# A nanobody against a DnaA N-terminal domain-containing protein

The target is a bacterial DnaA N-terminal domain-containing protein.

Target sequence: MSESITLNLPYDLADSEWAKVTAVYESMGDWVPGQAVACWFGPLDSSNFVAASVEPSGLLLEGNVDPLLFRGWVTKLCAKLTLALGREVYDAEV

Starting nanobody, numbered sequentially along its chain: EVQLVESGGGLVQPGGSLTLSCAASGFTGGPVFMAWYRQAPGKKRELVAGIRITGRINYADSVKGRFTISRDNAKNSVYLQMNSLRAEDTAVYYCAAEEYDPVATKPYFYWGQGTLVTVSS

Predicted structure:
């Protein structure tokens, strides 16, 4: 696993807010529907993927992709989530 | 219904060891994240160790080198080996897990009931 970042998204968002997050997930391009984890570029066992999971510290994005691709993709995700949720979404820092 | 059941807590002397176990049932797929948290009296619940479906493992700085998390996917179980225990490790230890539901298109986060670990002479 070569890349990860945690975003400042609460893990216990209300269903109406989570629906906005899901819409953003599906809009990012390369979305892989129907998987047991939210993922892009390929399923979890592929050579290229990005996956999302929640925890009390925030939204973890982890991936096995080119580092520049990951950085650009995460920047796009943060912008889309910020607009969709009406709150600033960024790297939470541990 | 998803259930997380912790076991293995108890009273132990400083420098001793315990193994905590968490048995998970009711998941439709596999949990993408399983972890141990702990809460001492008057303190916030804190991450102790976590293991992800990707194999990524995290430890709190205070337990690195002393605690080891492991997972048995065949049993849907997660374990915490605690060595070199100290009085400040005294807490209720909680198992936690996340499962993503692709039909509901949302994550679900679950907590166990907790198991008490007391480190005391």
């Amino acid at each position: 696993m070569s890349e990860s970042i945690t975003l400042n998204l609460p893990y216990d968002l209300a269903d109406s807010e989570w629906a906005k997050v899901t819409a953003v997930y599906e809009s990012m391009g390369d979305w892989v529907p129907g998987q047991a984890v939210a993922c892009w570029f390929g399923p979890l066992d592929s050579s290229n993927f990005v996956a999302a999971s929640v925890e009390p510290s925030g939204l973890l994005l982890e991936g096995n992709v080119d580092p520049l691709l990951f950085r650009g993709w995460v920047t796009k995700l943060c912008a889309k989530l910020t607009l969709a949720l009406g709150r600033e979404v960024y790297d939470a820092e541990v | 219904e998803v259930q997380l059941v912790e076991s293995g807590g108890g009273l132990v002397q400083p420098g001793g060891s315990l193994t905590l176990s968490c048995a998970a049932s009711g998941f439709t797929g596999g949990p993408v994240f399983m972890a141990w948290y702990r809460q001492a009296p008057g303190k916030k619940r804190e991450l102790v160790a976590g293991i992800r479906i990707t194999g990524r493992i995290n430890y709190a700085d205070s337990v690195k080198g002393r605690f080891t998390i492991s997972r048995d996917n065949a049993k849907n179980s997660v374990y915490l080996q605690m060595n070199s225990l100290r009085a400040e490790d005294t807490a209720v230890y909680y198992c936690a897990a996340e499962e993503y539901d692709p039909v509901a298109t949302k994550p679900y986060f679950y907590w166990g009931q907790g198991t008490l670990v007391t480190v005391s002479s």

The structures and binding effects described here, however plausible, are all computed predictions rather than measurements.

## CDR2 and the CDR3 loop

In CDR2, the binder's I53 rests against target L44. What does the replacement I53->T do?

It is predicted to be deleterious, and the variant cannot be placed reliably on the target. Smaller, more polar threonine is probably a poorer partner for leucine.

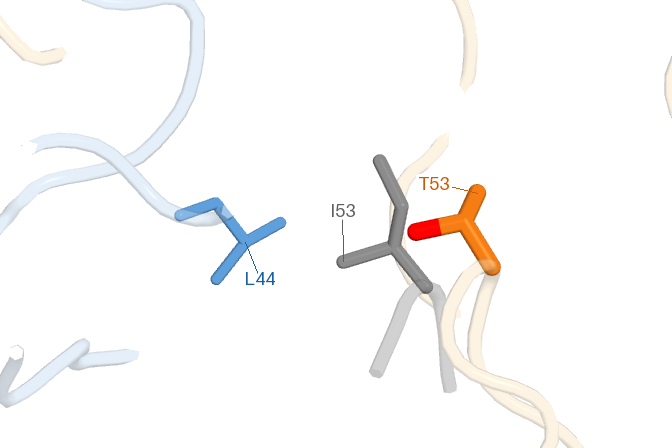
I53->T near target L44, overlaid on the earlier design's pose, with the old side chain gray, the new one orange and the target blue. These views use one predicted model apiece and draw its polar contacts as dashes; the text follows the consensus of the predictions, so the two can differ.

In CDR3, the binder's Y100 lies against target loop residues A36, V37 and A38. How does Y100->W fare?

This replacement is predicted to be beneficial, and the variant becomes the parent sequence for the next round. W100 keeps the loop contacts and reaches target Y25 and W31, suggesting that its larger ring fills an aromatic patch better. Elsewhere, binder R56 gains a salt bridge to target E62 and a hydrogen bond to the backbone of target E3.

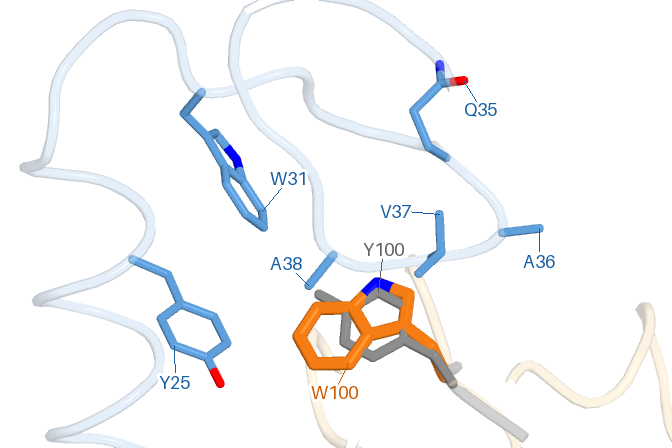
Y100->W among target Y25, W31 and Q35 to A38.

Further along CDR3, P102 touches target G34. What follows from P102->G?

The effect is predicted to be deleterious, so proline stays. The binder shifts, G102 forms a backbone hydrogen bond to target T22, and binder W100 trades target A36 for other neighbors. Proline's rigidity may hold the loop in a shape that flexible glycine cannot maintain.

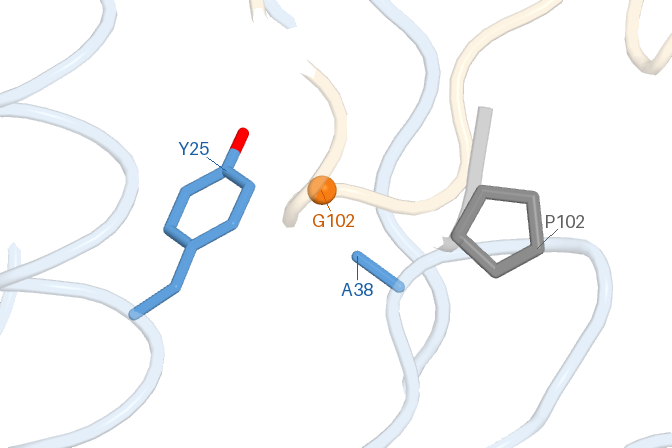
P102->G near target Y25 and A38, with the old binder overlaid on the new pose.

Another CDR3 proline, P107, nestles against target W18 and V54. What is the effect of P107->V?

It is predicted to be strongly deleterious, leaving no dependable model of the complex. Valine is also nonpolar, so proline's ring shape or backbone constraint probably matters more than hydrophobicity alone.

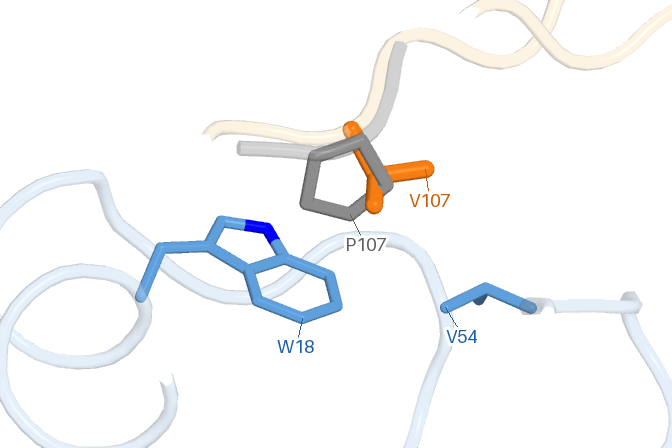
P107->V beside target W18 and V54.

## The CDR1 and CDR2 side

The binder's R52, in CDR2, forms a salt bridge with target E55 and touches target L60 and E62. What happens with R52->L?

Leucine is predicted to be strongly deleterious. It still meets L60, but the salt bridge disappears, as do the bonds from binder R56 to target E3 and E62. These acidic strands appear to favor a positively charged partner.

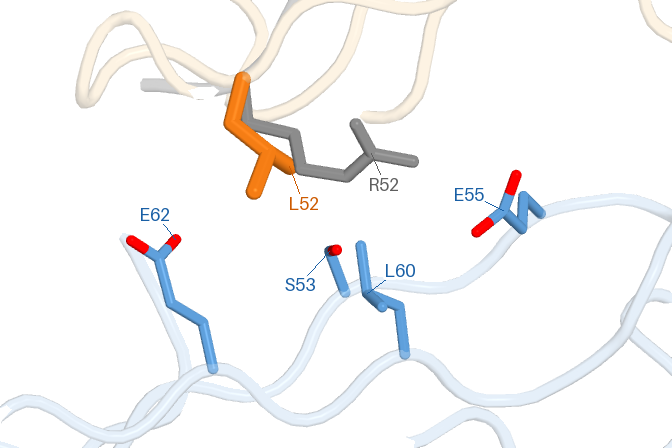
R52->L facing target S53, E55, L60 and E62.

Nearby in CDR2, T54 touches target L44 and F49 and hydrogen-bonds to target E62. How does T54->H compare with the parent sequence?

The change is predicted to be deleterious. Histidine keeps both nonpolar contacts but loses the hydrogen bond, perhaps because its ring cannot place a donor where threonine's hydroxyl sits.

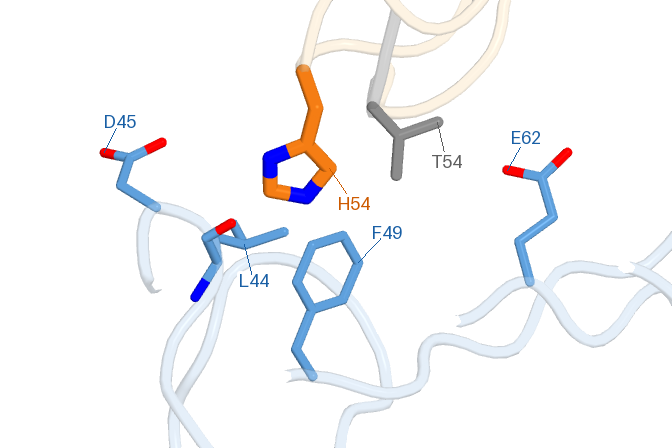
T54->H with target L44, D45, F49 and E62.

In CDR1, F33 only grazes target V54 and E55, while binder R52 pairs with that same E55. What comes of combining F33->D and R52->N?

Together they are predicted to be strongly deleterious, and the binder's placement becomes uncertain. Adding a negative charge and removing a positive one near target glutamates plausibly causes repulsion, though the two effects cannot be separated.

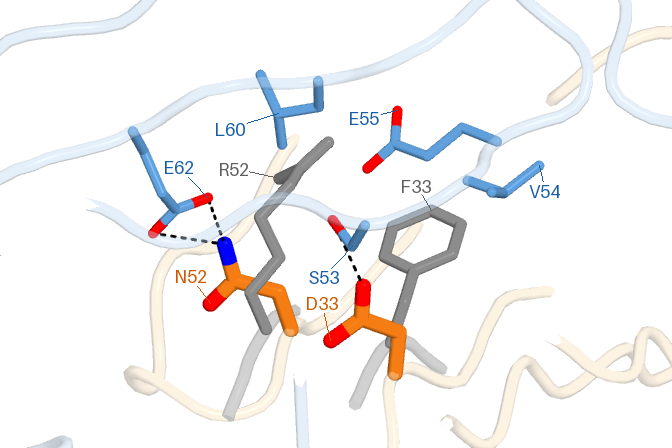
F33->D and R52->N near target S53, V54, E55, L60 and E62.

Binder R52 and T54 bond to target E55 and E62, respectively. What if R52->Y and T54->N are made together?

This pair is predicted to be strongly deleterious. Y52 hydrogen-bonds to E55 and touches target L60, while N54 bonds to E62 but loses threonine's contacts with target L44 and F49. A neutral hydrogen bond may be a poor substitute for the salt bridge, but either replacement could contribute.

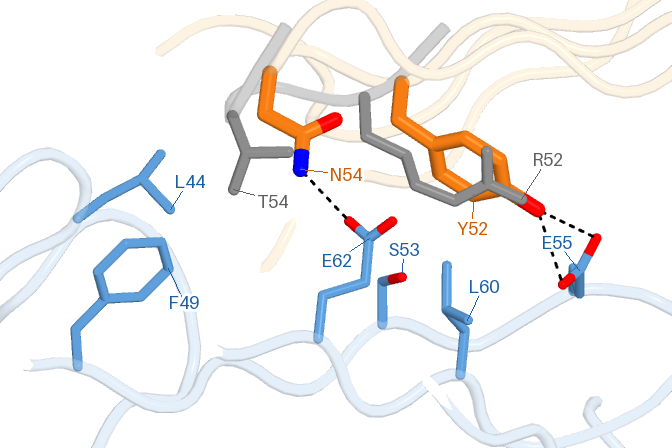
R52->Y and T54->N with target L44, F49, E55, L60 and E62.

The binder's G30, in CDR1, has no lasting contact with the target. Does G30->N matter?

It is predicted to be neutral and is not carried forward. Asparagine finds no steady partner either, which probably explains the indifference.

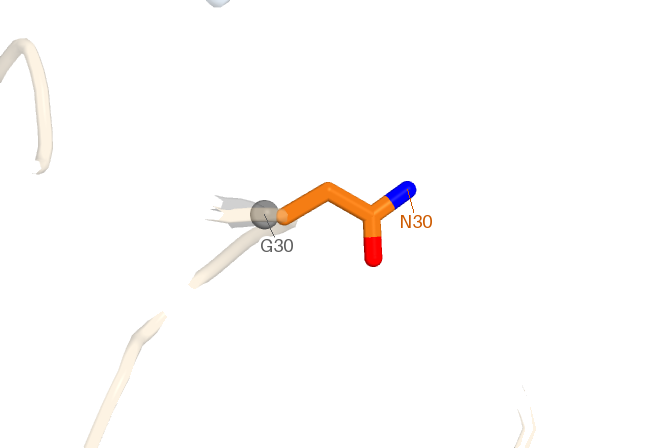
G30->N, with no target residue close enough to be drawn.

## CDR3 along the target helix

Binder P107 sits between W18 on a target helix and V54 on a target strand. How does P107->R turn out?

Arginine is predicted to be strongly deleterious, and no convincing bound arrangement emerges. Since both valine and arginine fare badly, the likeliest reading is that this site depends on proline's particular geometry.

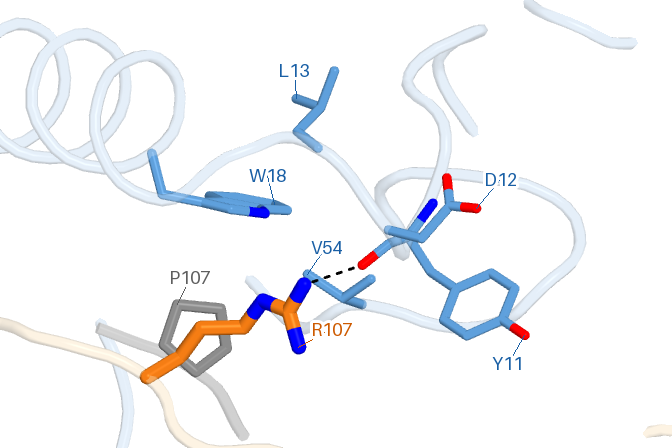
P107->R near target Y11, D12, L13, W18 and V54.

In CDR3, T105 touches target T22 and makes a backbone hydrogen bond to it. What does T105->N bring?

The replacement is predicted to be beneficial and joins W100 in the parent sequence. N105 stays against T22 and, in this model, exchanges the backbone bond for a hydrogen bond to target E26. The amide's longer reach may help in this sequence context.

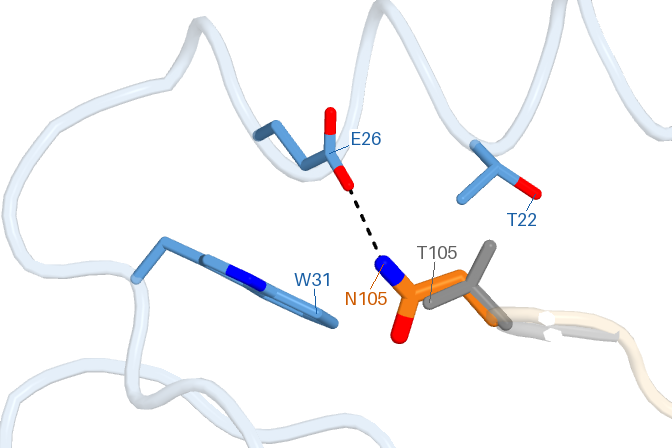
T105->N beside target T22, E26 and W31.

Its CDR3 neighbor K106 forms a salt bridge with target D15. What is expected of K106->R?

The swap is predicted to be neutral, so the parent sequence keeps lysine. Arginine preserves the salt bridge and adds contact with target W18, while a few contacts elsewhere come and go. Either positive side chain seems able to serve D15.

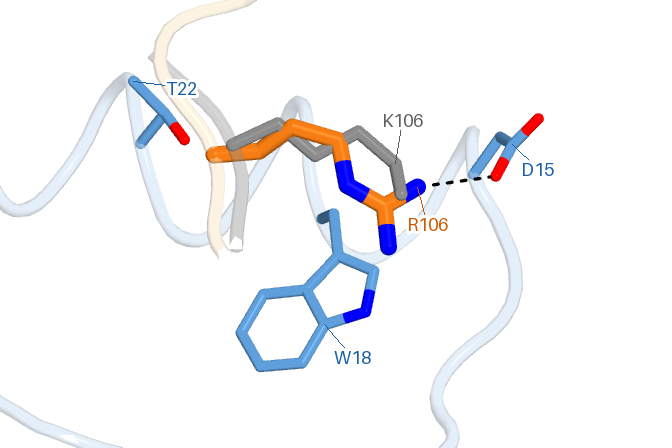
K106->R with target D15, W18 and T22.

## The target's central strand and its surroundings

Near the start of CDR3, E98 lies against target S53 and V54 and hydrogen-bonds to the V54 backbone. What does E98->D do?

It is predicted to be strongly deleterious. D98 keeps the backbone bond and adds one to S53, so hydrogen bonding does not explain the result. The shorter acid may pull its surroundings out of place, since binder V32 loses target V37 and binder W100 loses target W31.

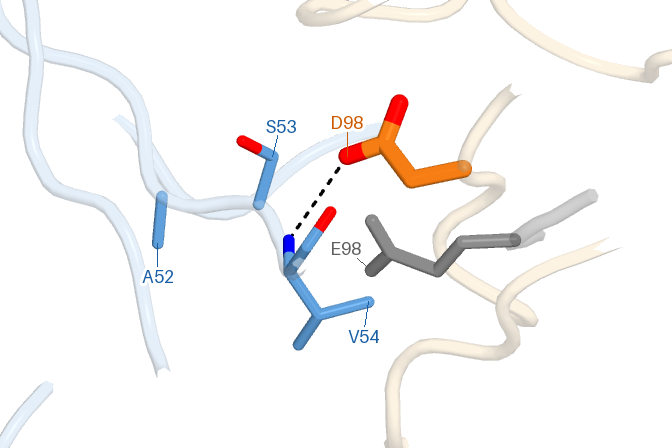
E98->D against target A52, S53 and V54.

Binder I53 now touches target V37 and L44, and binder W100 meets target T22, Y25, W31 and A36 to A38. How do I53->M and W100->V fare together?

The combination is predicted to be strongly deleterious, with no trustworthy binding orientation. Valine is probably too small to cover tryptophan's patch, although methionine may share the responsibility.

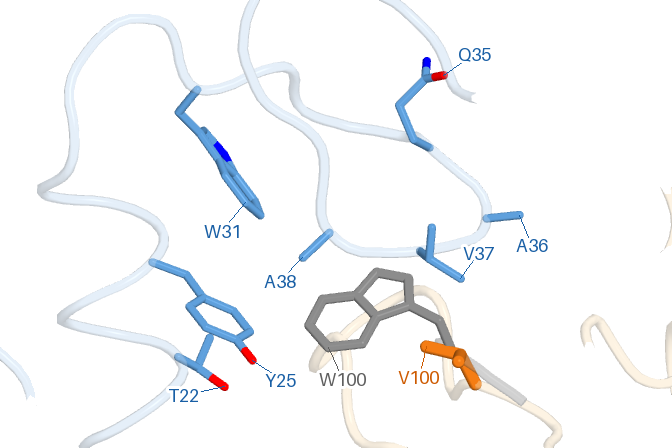
W100->V among target T22, Y25, W31 and Q35 to A38.

Binder E98 bonds to the backbone of target V54, and binder K106 pairs with target D15. What results from E98->S with K106->R?

This round is predicted to be beneficial, and both replacements enter the parent sequence. S98 keeps the backbone bond, while R106 keeps the salt bridge and touches target W18. Because K106->R alone is neutral in the same parent, the gain probably comes from serine or from the pairing. A small hydroxyl may satisfy the backbone without bringing negative charge to an acidic surface.

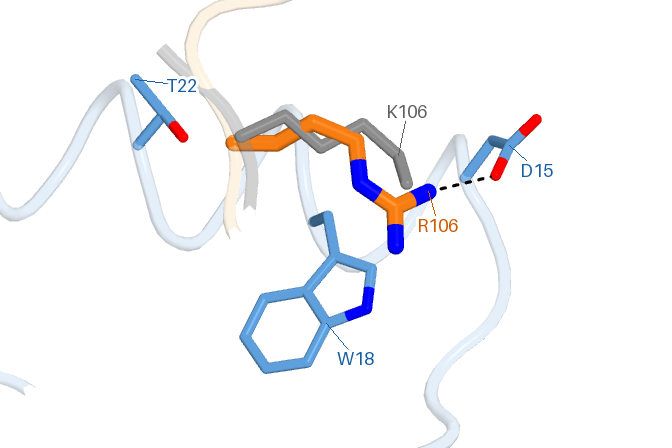
K106->R beside target D15, W18 and T22.

In CDR1, F33 now leans on target E55. What is the consequence of F33->Y?

Tyrosine is predicted to be strongly deleterious and is not kept. Y33 still touches E55, while binder W100 loses target W31. There may be no room for the added hydroxyl, but the contacts do not account for so large an effect.

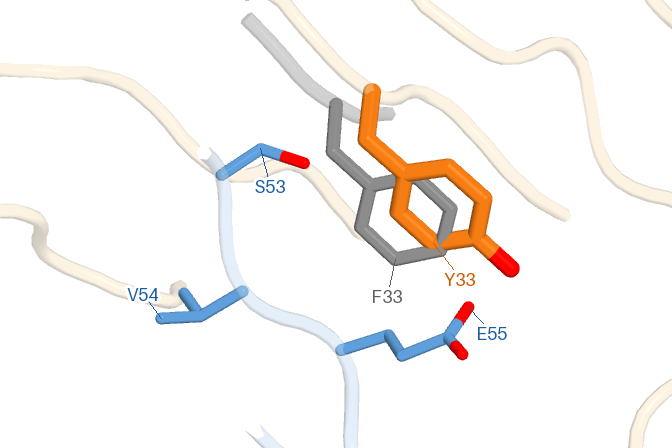
F33->Y next to target S53, V54 and E55.

In the current parent sequence, N105 touches target T22, makes a backbone hydrogen bond to it and also bonds to target E26. What happens on restoring threonine with N105->T?

The reversal is predicted to be beneficial and is kept. T105 retains only the backbone bond to T22, and binder R56 regains close contact with target E62. The contacts do not explain why both directions are favored in turn. The intervening replacements at binder positions 98 and 106 may alter the preference, or the predictions may simply vary here.

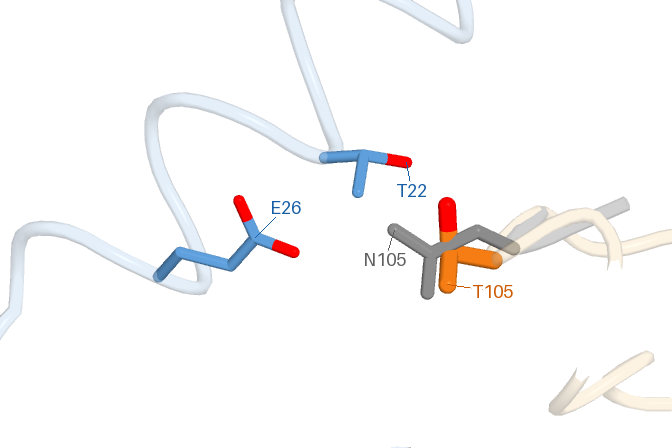
N105->T near target T22 and E26.

## The whole interface

The best design overall carries E98->S, Y100->W and K106->R, a set predicted to be strongly beneficial relative to the starting nanobody. Its interface is modelled with confidence.

Final sequence: EVQLVESGGGLVQPGGSLTLSCAASGFTGGPVFMAWYRQAPGKKRELVAGIRITGRINYADSVKGRFTISRDNAKNSVYLQMNSLRAEDTAVYYCAASEWDPVATRPYFYWGQGTLVTVSS

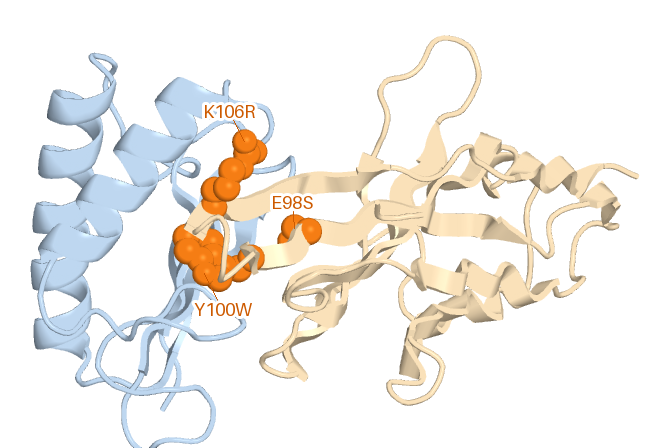
The final complex, with the target pale blue, the binder pale orange and side chains that differ from the start as orange spheres.

In the binder's CDR3, the predictions favor a large aromatic at position 100, where tryptophan spans target Y25, W31 and A36 to A38. They favor proline at 102 and especially at 107, against target W18 and V54. Position 98 appears to suit a small, uncharged hydrogen-bonding residue directed at the V54 backbone. Position 106 accepts lysine or arginine opposite target D15, while the choice between threonine and asparagine at 105 seems to depend on context.

In CDR1 and CDR2, the favored pattern is arginine at 52 for target E55, phenylalanine at 33 beside it, hydrophobic isoleucine at 53 for target L44, and threonine at 54 for target E62. Binder R56 also pairs with E62, and binder Y37, F109 and W111 surround target P56, though no round tests those positions.

The predictions argue against removing the charge at binder position 52, replacing either CDR3 proline, or assuming that a conservative change is safe: aspartate at 98 and tyrosine at 33 both carry large predicted penalties.